Interviewer: The starting design is a nanobody against the RNA polymerase sigma-24 subunit, ECF subfamily, from Bacteroidales.

Target: MEEFIAGINKREEKSWGILFDFYYAPLCAYAEKFLRNHALAEDIVQETLIKIWTSSSIFDNKRHLTLYLYKAIYNNSICYLRSNRESTEINSTIENWSDTDFAATVKEELFRRLYEEIQKLPEQRRRIILLSIDGKSGKEIAELLKISPNTVKGQKSKALEALRRNTKNTPLIFLL

Starting design: EVQLVESGGGLVQAGGSLRLSCVASGITLGNNLMAWYRQPPGNERDWVATIGKKASALADSVKGRFTVSRDNAKNTLYLQMNSLEPEDTATYYCWDIRNKIWGQGTLVTVSS

Here is the predicted structure of the unmutated complex.
């Protein structure tokens, strides 16, 4: 939470260890989808994490950090492919991706497993999570569902807890 | 038992050089992200350098003076420290990020 993000912003060793536990394998899997080479995916992920260490980047929360990491991996992977397009095949789907399209594409592919678990939630919690994925704020969700903002916060918290348990704390939870 | 053991510290005059070693036992360093941190007397640990398989980075305060490297055949991480300054005085630790293992540290004292 705030303590973890504060530790990342201070470049504290324990916070970076936690980041590695949650993000390294998922980011490598994500990079591998573009690079089709596990060793190269690890290289890109390591390079990306090292750049963050040396940067002045400050993160507001887990969602900001998670989005930043996935966008950085996407951008660095695409940059690698463009630099080596004669030695690698770059299809039109990869080259047509933009920062805006990244978010949409991420939802379709990365959320697939998570959607299965979302469907198991009680109806009110499920509705709240799906609206959050659609980009609605807590206030907008409260208005749409005609419940208090505190009820939205409480139900979302319980939904996220169940999803973390059922997906082994996938970092994609932080994007909800 | 898994251990990281730093060595090579000591007393050195300003402008001098030292090479620190971090030898791993019980694990293989491989291509894992490894780091050097230092703790000046009475202060918190500060990041010094990180090294992966192909990429590395150094803190701005040591860039141009320090170099980080690894020798996987010897299961060893190195920190070459040149043009040492009194503010480099600290206990230096190596850290295996994946396995979350710290070494015991090696003291570097830079005298003016």
């Amino acid at each position: 939470m705030e303590e973890f993000i504060a530790g990342i912003n201070k470049r504290e060793e324990k916070s970076w260890g936690i980041l590695f536990d949650f993000y390294y394998a998922p980011l490598c899997a994500y990079a591998e989808k573009f690079l089709r080479n596990h060793a190269l995916a690890e290289d890109i992920v390591q390079e990306t994490l090292i750049k963050i260490w040396t940067s002045s980047s400050i993160f507001d929360n887990k969602r900001h950090l998670t989005l930043y990491l996935y966008k950085a991996i996407y951008n660095n992977s695409i940059c690698y492919l463009r630099s080596n397009r004669e030695s690698t095949e770059i299809n039109s789907t990869i080259e047509n991706w933009s920062d805006t399209d990244f978010a949409a594409t991420v939802k379709e592919e990365l959320f697939r497993r998570l959607y299965e678990e979302i469907q198991k939630l009680p109806e009110q919690r499920r509705r709240i999570i799906l609206l959050s994925i659609d980009g609605k704020s807590g206030k907008e969700i409260a208005e749409l569902l005609k419940i208090s903002p505190n009820t939205v916060k409480g139900q979302k918290s319980k939904a996220l807890e169940a999803l973390r348990r059922n997906t082994k704390n996938t970092p994609l939870i932080f994007l909800l | 038992e898994v251990q990281l053991v730093e060595s090579g510290g000591g007393l050195v005059q300003a402008g001098g050089s030292l090479r620190l070693s971090c030898v791993a036992s019980g694990i293989t360093l491989g291509n894992n992200l490894m780091a050097w941190y230092r703790q000046p007397p009475g202060n918190e640990r500060d990041w010094v350098a990180t090294i992966g398989k192909k990429a590395s980075a150094l803190a701005d305060s040591v860039k141009g003076r320090f170099t980080v490297s690894r020798d996987n055949a010897k299961n060893t991480l190195y920190l070459q420290m040149n043009s040492l300054e009194p503010e480099d005085t600290a206990t230096y630790y190596c850290w295996d990020i994946r396995n979350k293992i710290w070494g015991q540290g090696t003291l570097v004292t830079v005298s003016s």

How does it sit?

Designer: The structures and binding effects are computed rather than measured, and may be mistaken. Numbering is sequential along each chain.

The binder's Leu33, Trp47, Thr50 and Ile97 cover a hydrophobic patch on the target's helices that includes Phe20, Ile50 and Trp53. Binder Asn31 and Lys53 make backbone hydrogen bonds to target Gln46, while binder Lys54 and Lys100 form salt bridges with target Asp43 and Asp21, respectively.

Interviewer: Each round mutates the best design so far. What does Leu33 to Arg, in CDR1, do?

Designer: It is predicted to destabilize the complex greatly. Leucine lies against target Phe20, Gln46, Leu49 and Ile50, whereas the variant cannot be placed reliably. This largely oily surface probably resists burying a charge.

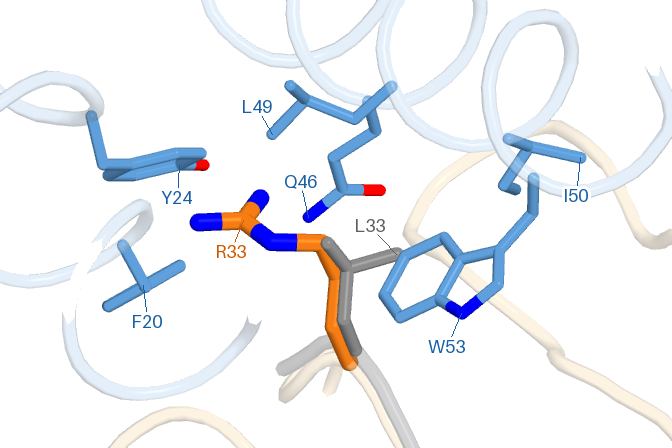
Leu33 to Arg overlaid on the earlier pose, with the old side chain gray, the new one orange and target residues, including Phe20, Leu49 and Ile50, blue. In every panel, a dashed line is a polar contact in that particular model; the text goes by what most predictions agree on, which may be fewer bonds.

Interviewer: What about Lys53 to Val in CDR2, with Trp95 to Glu and Ile97 to Met in CDR3?

Designer: That is a poorer predicted binder, with no dependable pose. Beforehand, binder Trp95 meets target Glu13, Trp16 and Gly17, and binder Ile97 meets target Phe20 and Trp53. A glutamate near target Glu13 might be repelled, but no single mutation can be blamed.

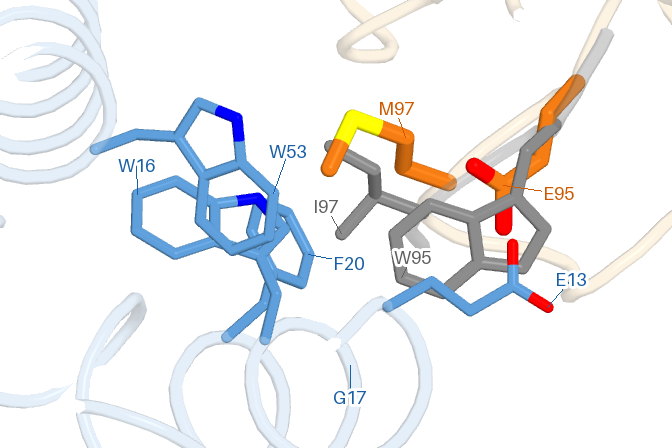
Trp95 to Glu and Ile97 to Met, with target Glu13, Trp16, Phe20 and Trp53.

Interviewer: And Lys53 to Leu alone?

Designer: Predicted binding is about the same. The hydrogen bond to target Gln46 survives, as it uses the binder's backbone. Elsewhere, binder Asn31 gains a hydrogen bond to target Glu42, and binder Trp95 loses target Gly17. Lysine stays.

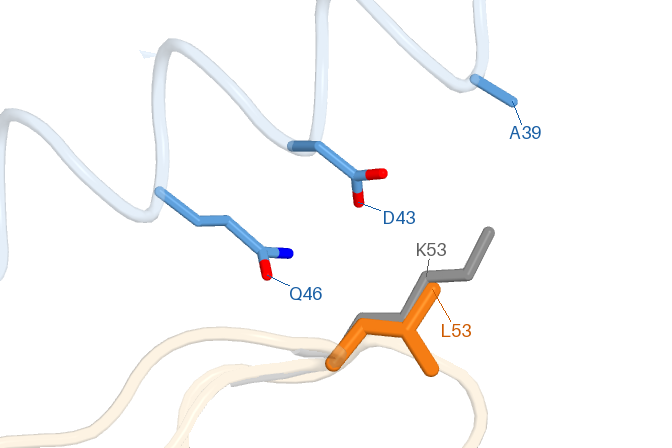
Lys53 to Leu, with target Ala39, Asp43 and Gln46.

Interviewer: How does Gly52 to Val, in CDR2, fare?

Designer: It is computed to be highly unfavorable. Glycine only grazes target Gln46 and Ile50, and with valine the binder's placement becomes uncertain. There may be no room for a side chain, or the loop may need glycine's backbone freedom.

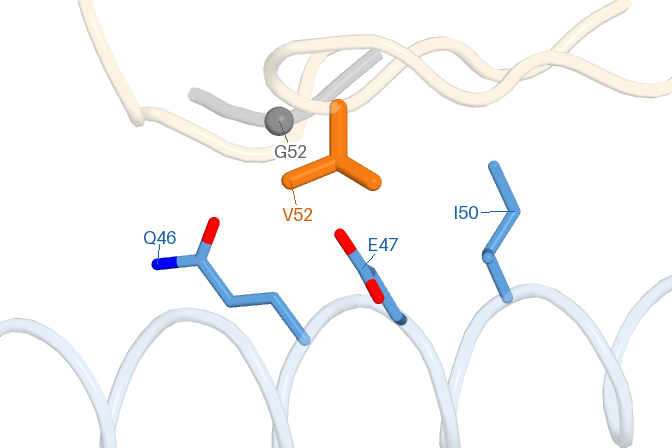
Gly52 to Val, with target Gln46, Glu47 and Ile50.

Interviewer: What happens with Lys53 to Arg?

Designer: This is a better predicted binder and becomes the best design so far. Arginine keeps the backbone hydrogen bond to target Gln46 and adds a salt bridge to target Asp43. Lysine is positive too, so the gain probably reflects the reach and shape of arginine's guanidinium group.

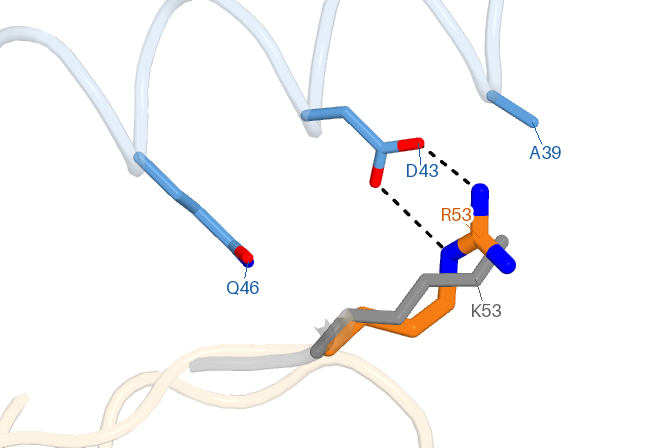
Lys53 to Arg, with target Ala39, Asp43 and Gln46.

Interviewer: And Leu33 to Val?

Designer: The computed effect is neutral, so leucine stays. Valine still touches target Phe20 and Gln46 but no longer Ile50, and binder Arg98 loses target Phe20. A smaller hydrophobic residue seems acceptable where arginine is not.

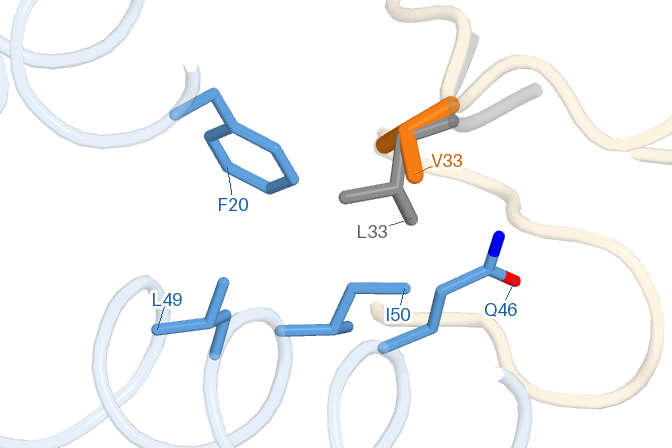
Leu33 to Val, with target Phe20, Gln46, Leu49 and Ile50.

Interviewer: What about Thr50 to Leu, in CDR2?

Designer: It is predicted to stabilize the complex and is carried forward. In the preceding design, threonine touches only target Ile50, while leucine also reaches target Trp53. Contact with that aromatic ring may explain the gain, although binder Leu33 loses target Phe20 and Gln46.

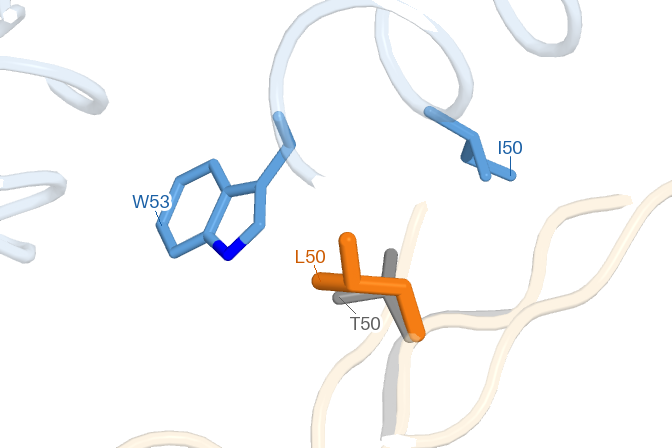
Thr50 to Leu, with target Ile50 and Trp53.

Interviewer: What does Asn31 to Gly do in CDR1?

Designer: Predicted binding hardly moves, and asparagine is retained. Both residues make the backbone hydrogen bond to target Gln46, suggesting that the side chain matters little.

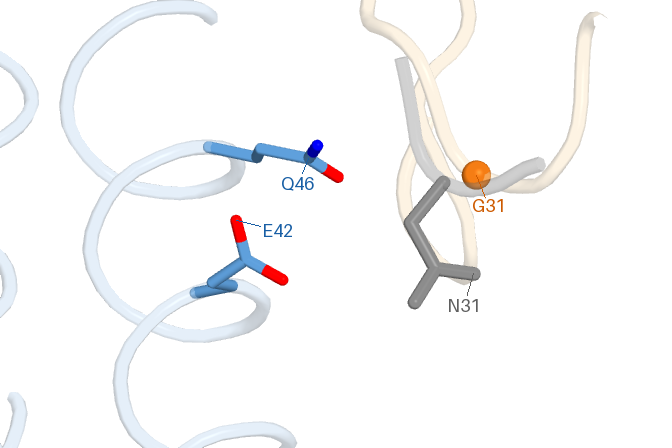
Asn31 to Gly, with target Glu42 and Gln46.

Interviewer: And Ala55 to Tyr, in CDR2?

Designer: It is a comparable predicted binder and is not kept. Alanine rests against target Glu47, and tyrosine extends to target Ile50 and Lys51 as well. The contacts do not explain why that wider coverage brings no benefit.

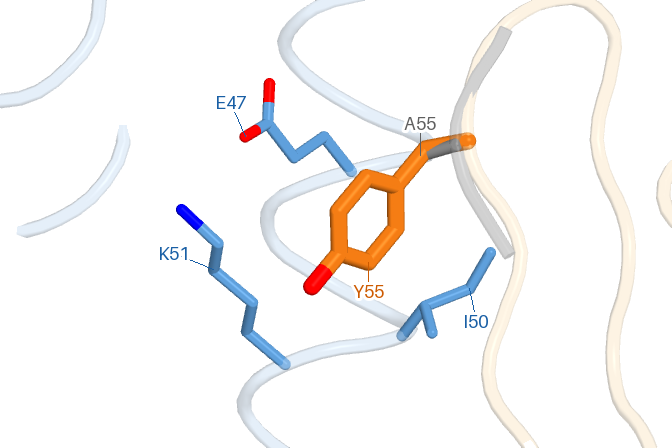
Ala55 to Tyr, with target Glu47, Ile50 and Lys51.

Interviewer: How about Asn32 to Phe, in CDR1?

Designer: That is computed to be neutral, so asparagine remains. Either residue merely brushes target Gln46, and the ring apparently finds no surface to settle against.

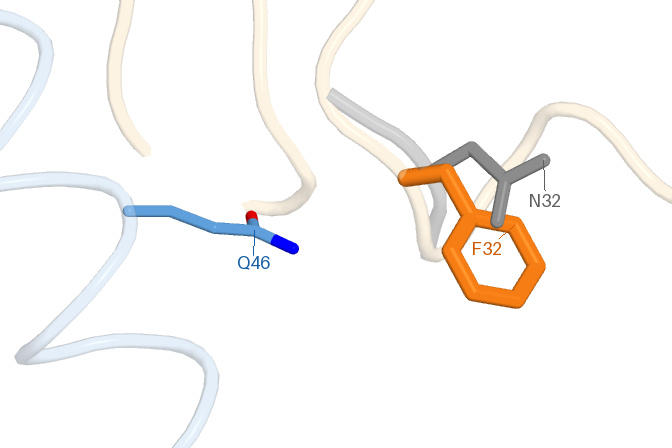
Asn32 to Phe, with target Gln46.

Interviewer: What comes of Gly52 to Asp?

Designer: It is a far poorer predicted binder. Glycine's light contact with target Gln46 and Ile50 gives way to an unreliable pose. Nearby target Glu47 could repel aspartate, but uncharged valine also fares badly, so crowding or backbone strain is the likelier shared cause.

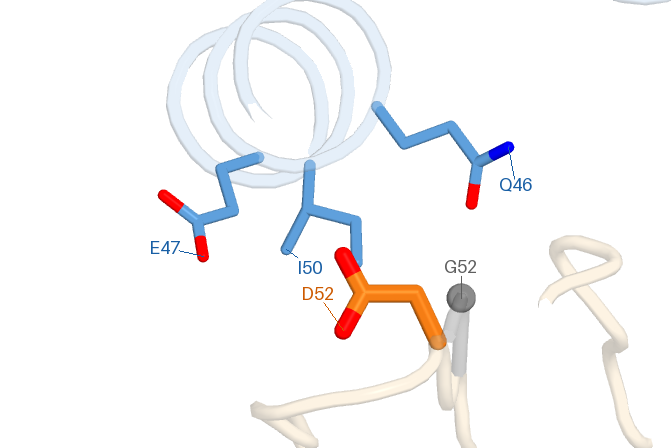
Gly52 to Asp, with target Gln46, Glu47 and Ile50.

Interviewer: And Leu50 to Lys?

Designer: Predicted stability is essentially unchanged, and leucine stays. Lysine trades target Ile50 for Thr54 but keeps target Trp53, perhaps through its long hydrocarbon stem. Binder Leu33 regains target Phe20 and Gln46, binder Ile97 gains target Gly17, and binder Trp47 loses target Trp53. These shifts may cancel out.

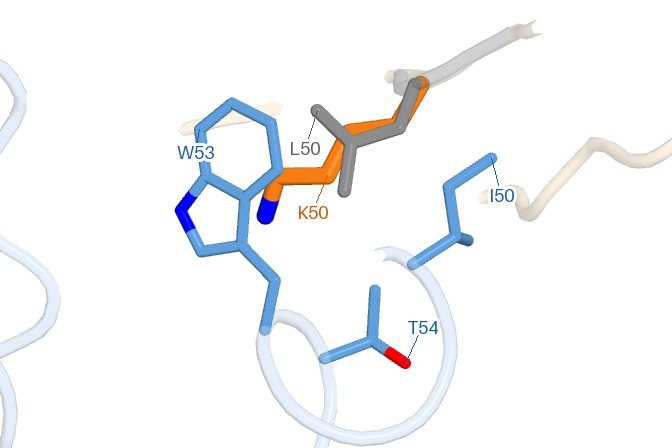
Leu50 to Lys, with target Ile50, Trp53 and Thr54.

Interviewer: What if CDR2 takes Gly52 to Asp, Arg53 to Glu and Ser56 to Pro together?

Designer: The combination is predicted to destabilize the complex severely, and no trustworthy pose emerges. Glutamate puts a negative charge where arginine pairs with target Asp43, and proline may constrain the loop where serine skims target Ile50. However, Gly52 to Asp is very damaging alone, so the others' effects are unknown.

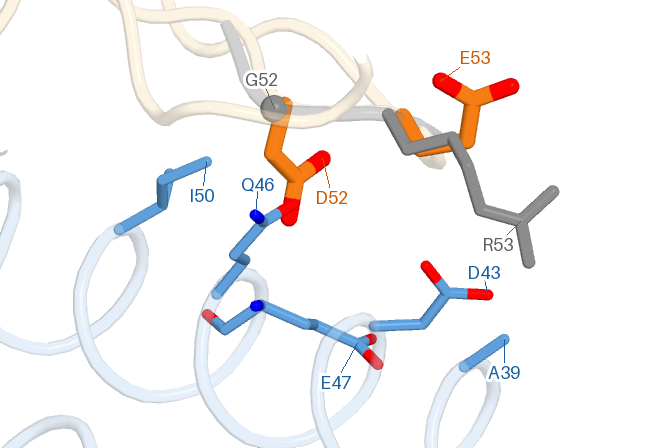
Gly52 to Asp and Arg53 to Glu overlaid on the earlier pose, with target Asp43, Gln46, Glu47 and Ile50.

Interviewer: What about Ala57 to Ser, also in CDR2?

Designer: It makes no appreciable difference to predicted binding and is dropped. Both residues have only marginal contact with target Ile50 and Thr54, and the hydroxyl gains no hydrogen bond to the target.

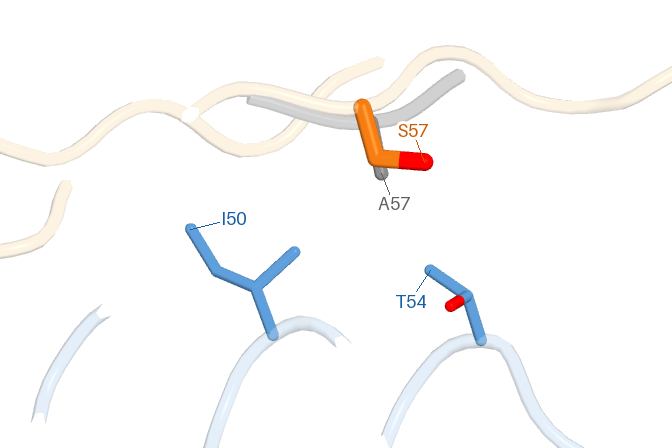
Ala57 to Ser, with target Ile50 and Thr54.

Interviewer: And Arg98 to Lys, in CDR3?

Designer: The two are similar predicted binders, so arginine remains. Each lies against target Phe20, which seems to accept either long, positive side chain.

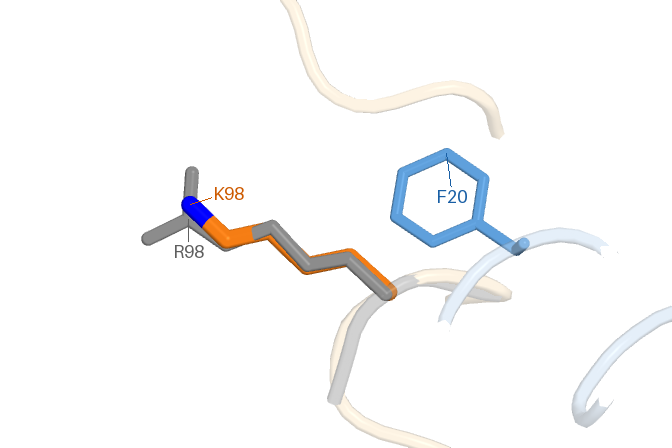
Arg98 to Lys, with target Phe20.

Interviewer: How does a round combining Leu50 to Thr, Ala57 to Gly and Ile97 to Val turn out?

Designer: It is computed to be favorable, and all three are kept. Their target partners are unchanged: Ile50 and Trp53 for threonine, Phe20 for valine, and faintly Ile50 and Thr54 for glycine. Elsewhere, binder Leu33 recovers target Phe20 and Gln46, and binder Tyr37 gains a hydrogen bond to the backbone of target Arg11. Smaller side chains may let the binder settle more snugly, but no one mutation can take the credit.

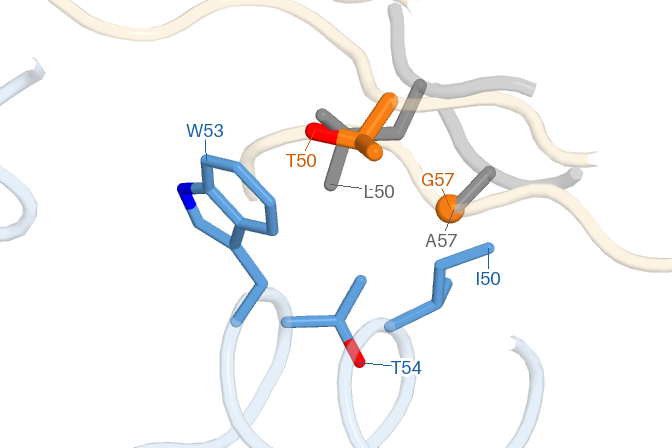
Leu50 to Thr and Ala57 to Gly, with target Ile50, Trp53 and Thr54.

Interviewer: What does Val97 to Lys do?

Designer: It gives a much poorer predicted binder. Lysine leaves target Phe20 for target Trp53, binder Tyr37 loses its hydrogen bond, and binder Trp95 loses target Glu13 and Gly17. A long, charged side chain here probably disturbs the surrounding hydrophobic packing.

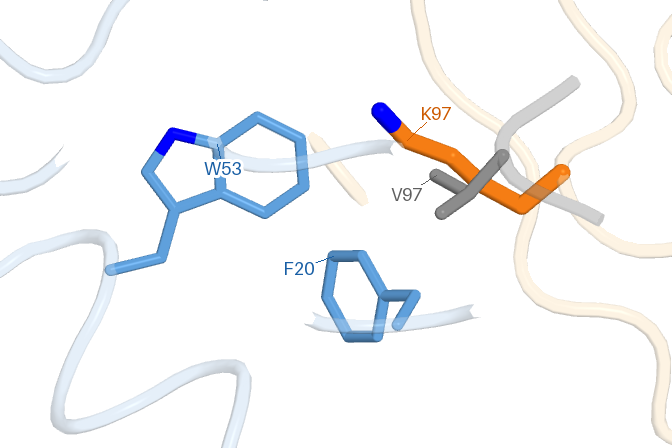
Val97 to Lys, with target Phe20 and Trp53.

Interviewer: Which design is best overall?

Designer: The one carrying Lys53 to Arg, Ala57 to Gly and Ile97 to Val, with binder position 50 back at threonine. It is a far better predicted binder than the start, and its interface is modelled with moderate confidence.

Final design: EVQLVESGGGLVQAGGSLRLSCVASGITLGNNLMAWYRQPPGNERDWVATIGRKASGLADSVKGRFTVSRDNAKNTLYLQMNSLEPEDTATYYCWDVRNKIWGQGTLVTVSS

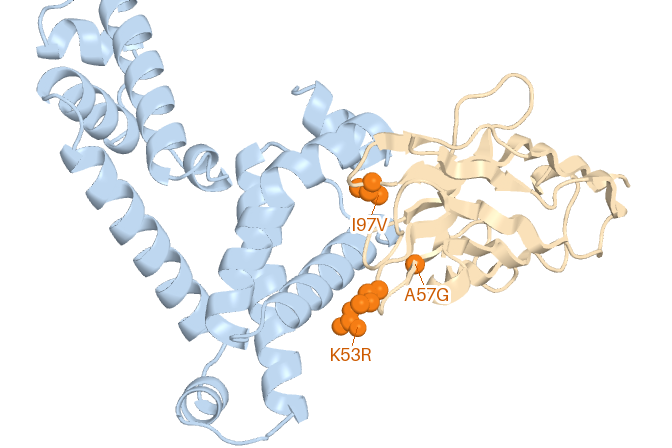
The final complex, with the target pale blue, the binder pale orange and side chains that differ from the start as orange spheres.

Interviewer: So what does this target want from a binder?

Designer: The predictions favor covering target Phe20, Ile50 and Trp53 with modest hydrophobic side chains: leucine or valine at binder position 33, and valine or isoleucine at 97. Binder position 50 accepts threonine, leucine or lysine, with contact to target Trp53 seemingly useful. The binder's aromatic Tyr37, Trp47, Trp95 and Trp102 extend the interface, though none is tested alone.

Around that patch, the predictions favor arginine at binder position 53, paired with target Asp43. In the final model, binder Arg98 and Lys100 also pair with target Glu42 and Asp21, and the binder's backbone at 31 and 53 hydrogen bonds to target Gln46. The single mutations at binder positions 31, 32, 55, 57 and 98 change little. Above all, the predictions favor keeping binder Gly52 and avoiding long, positive side chains at 33 and 97.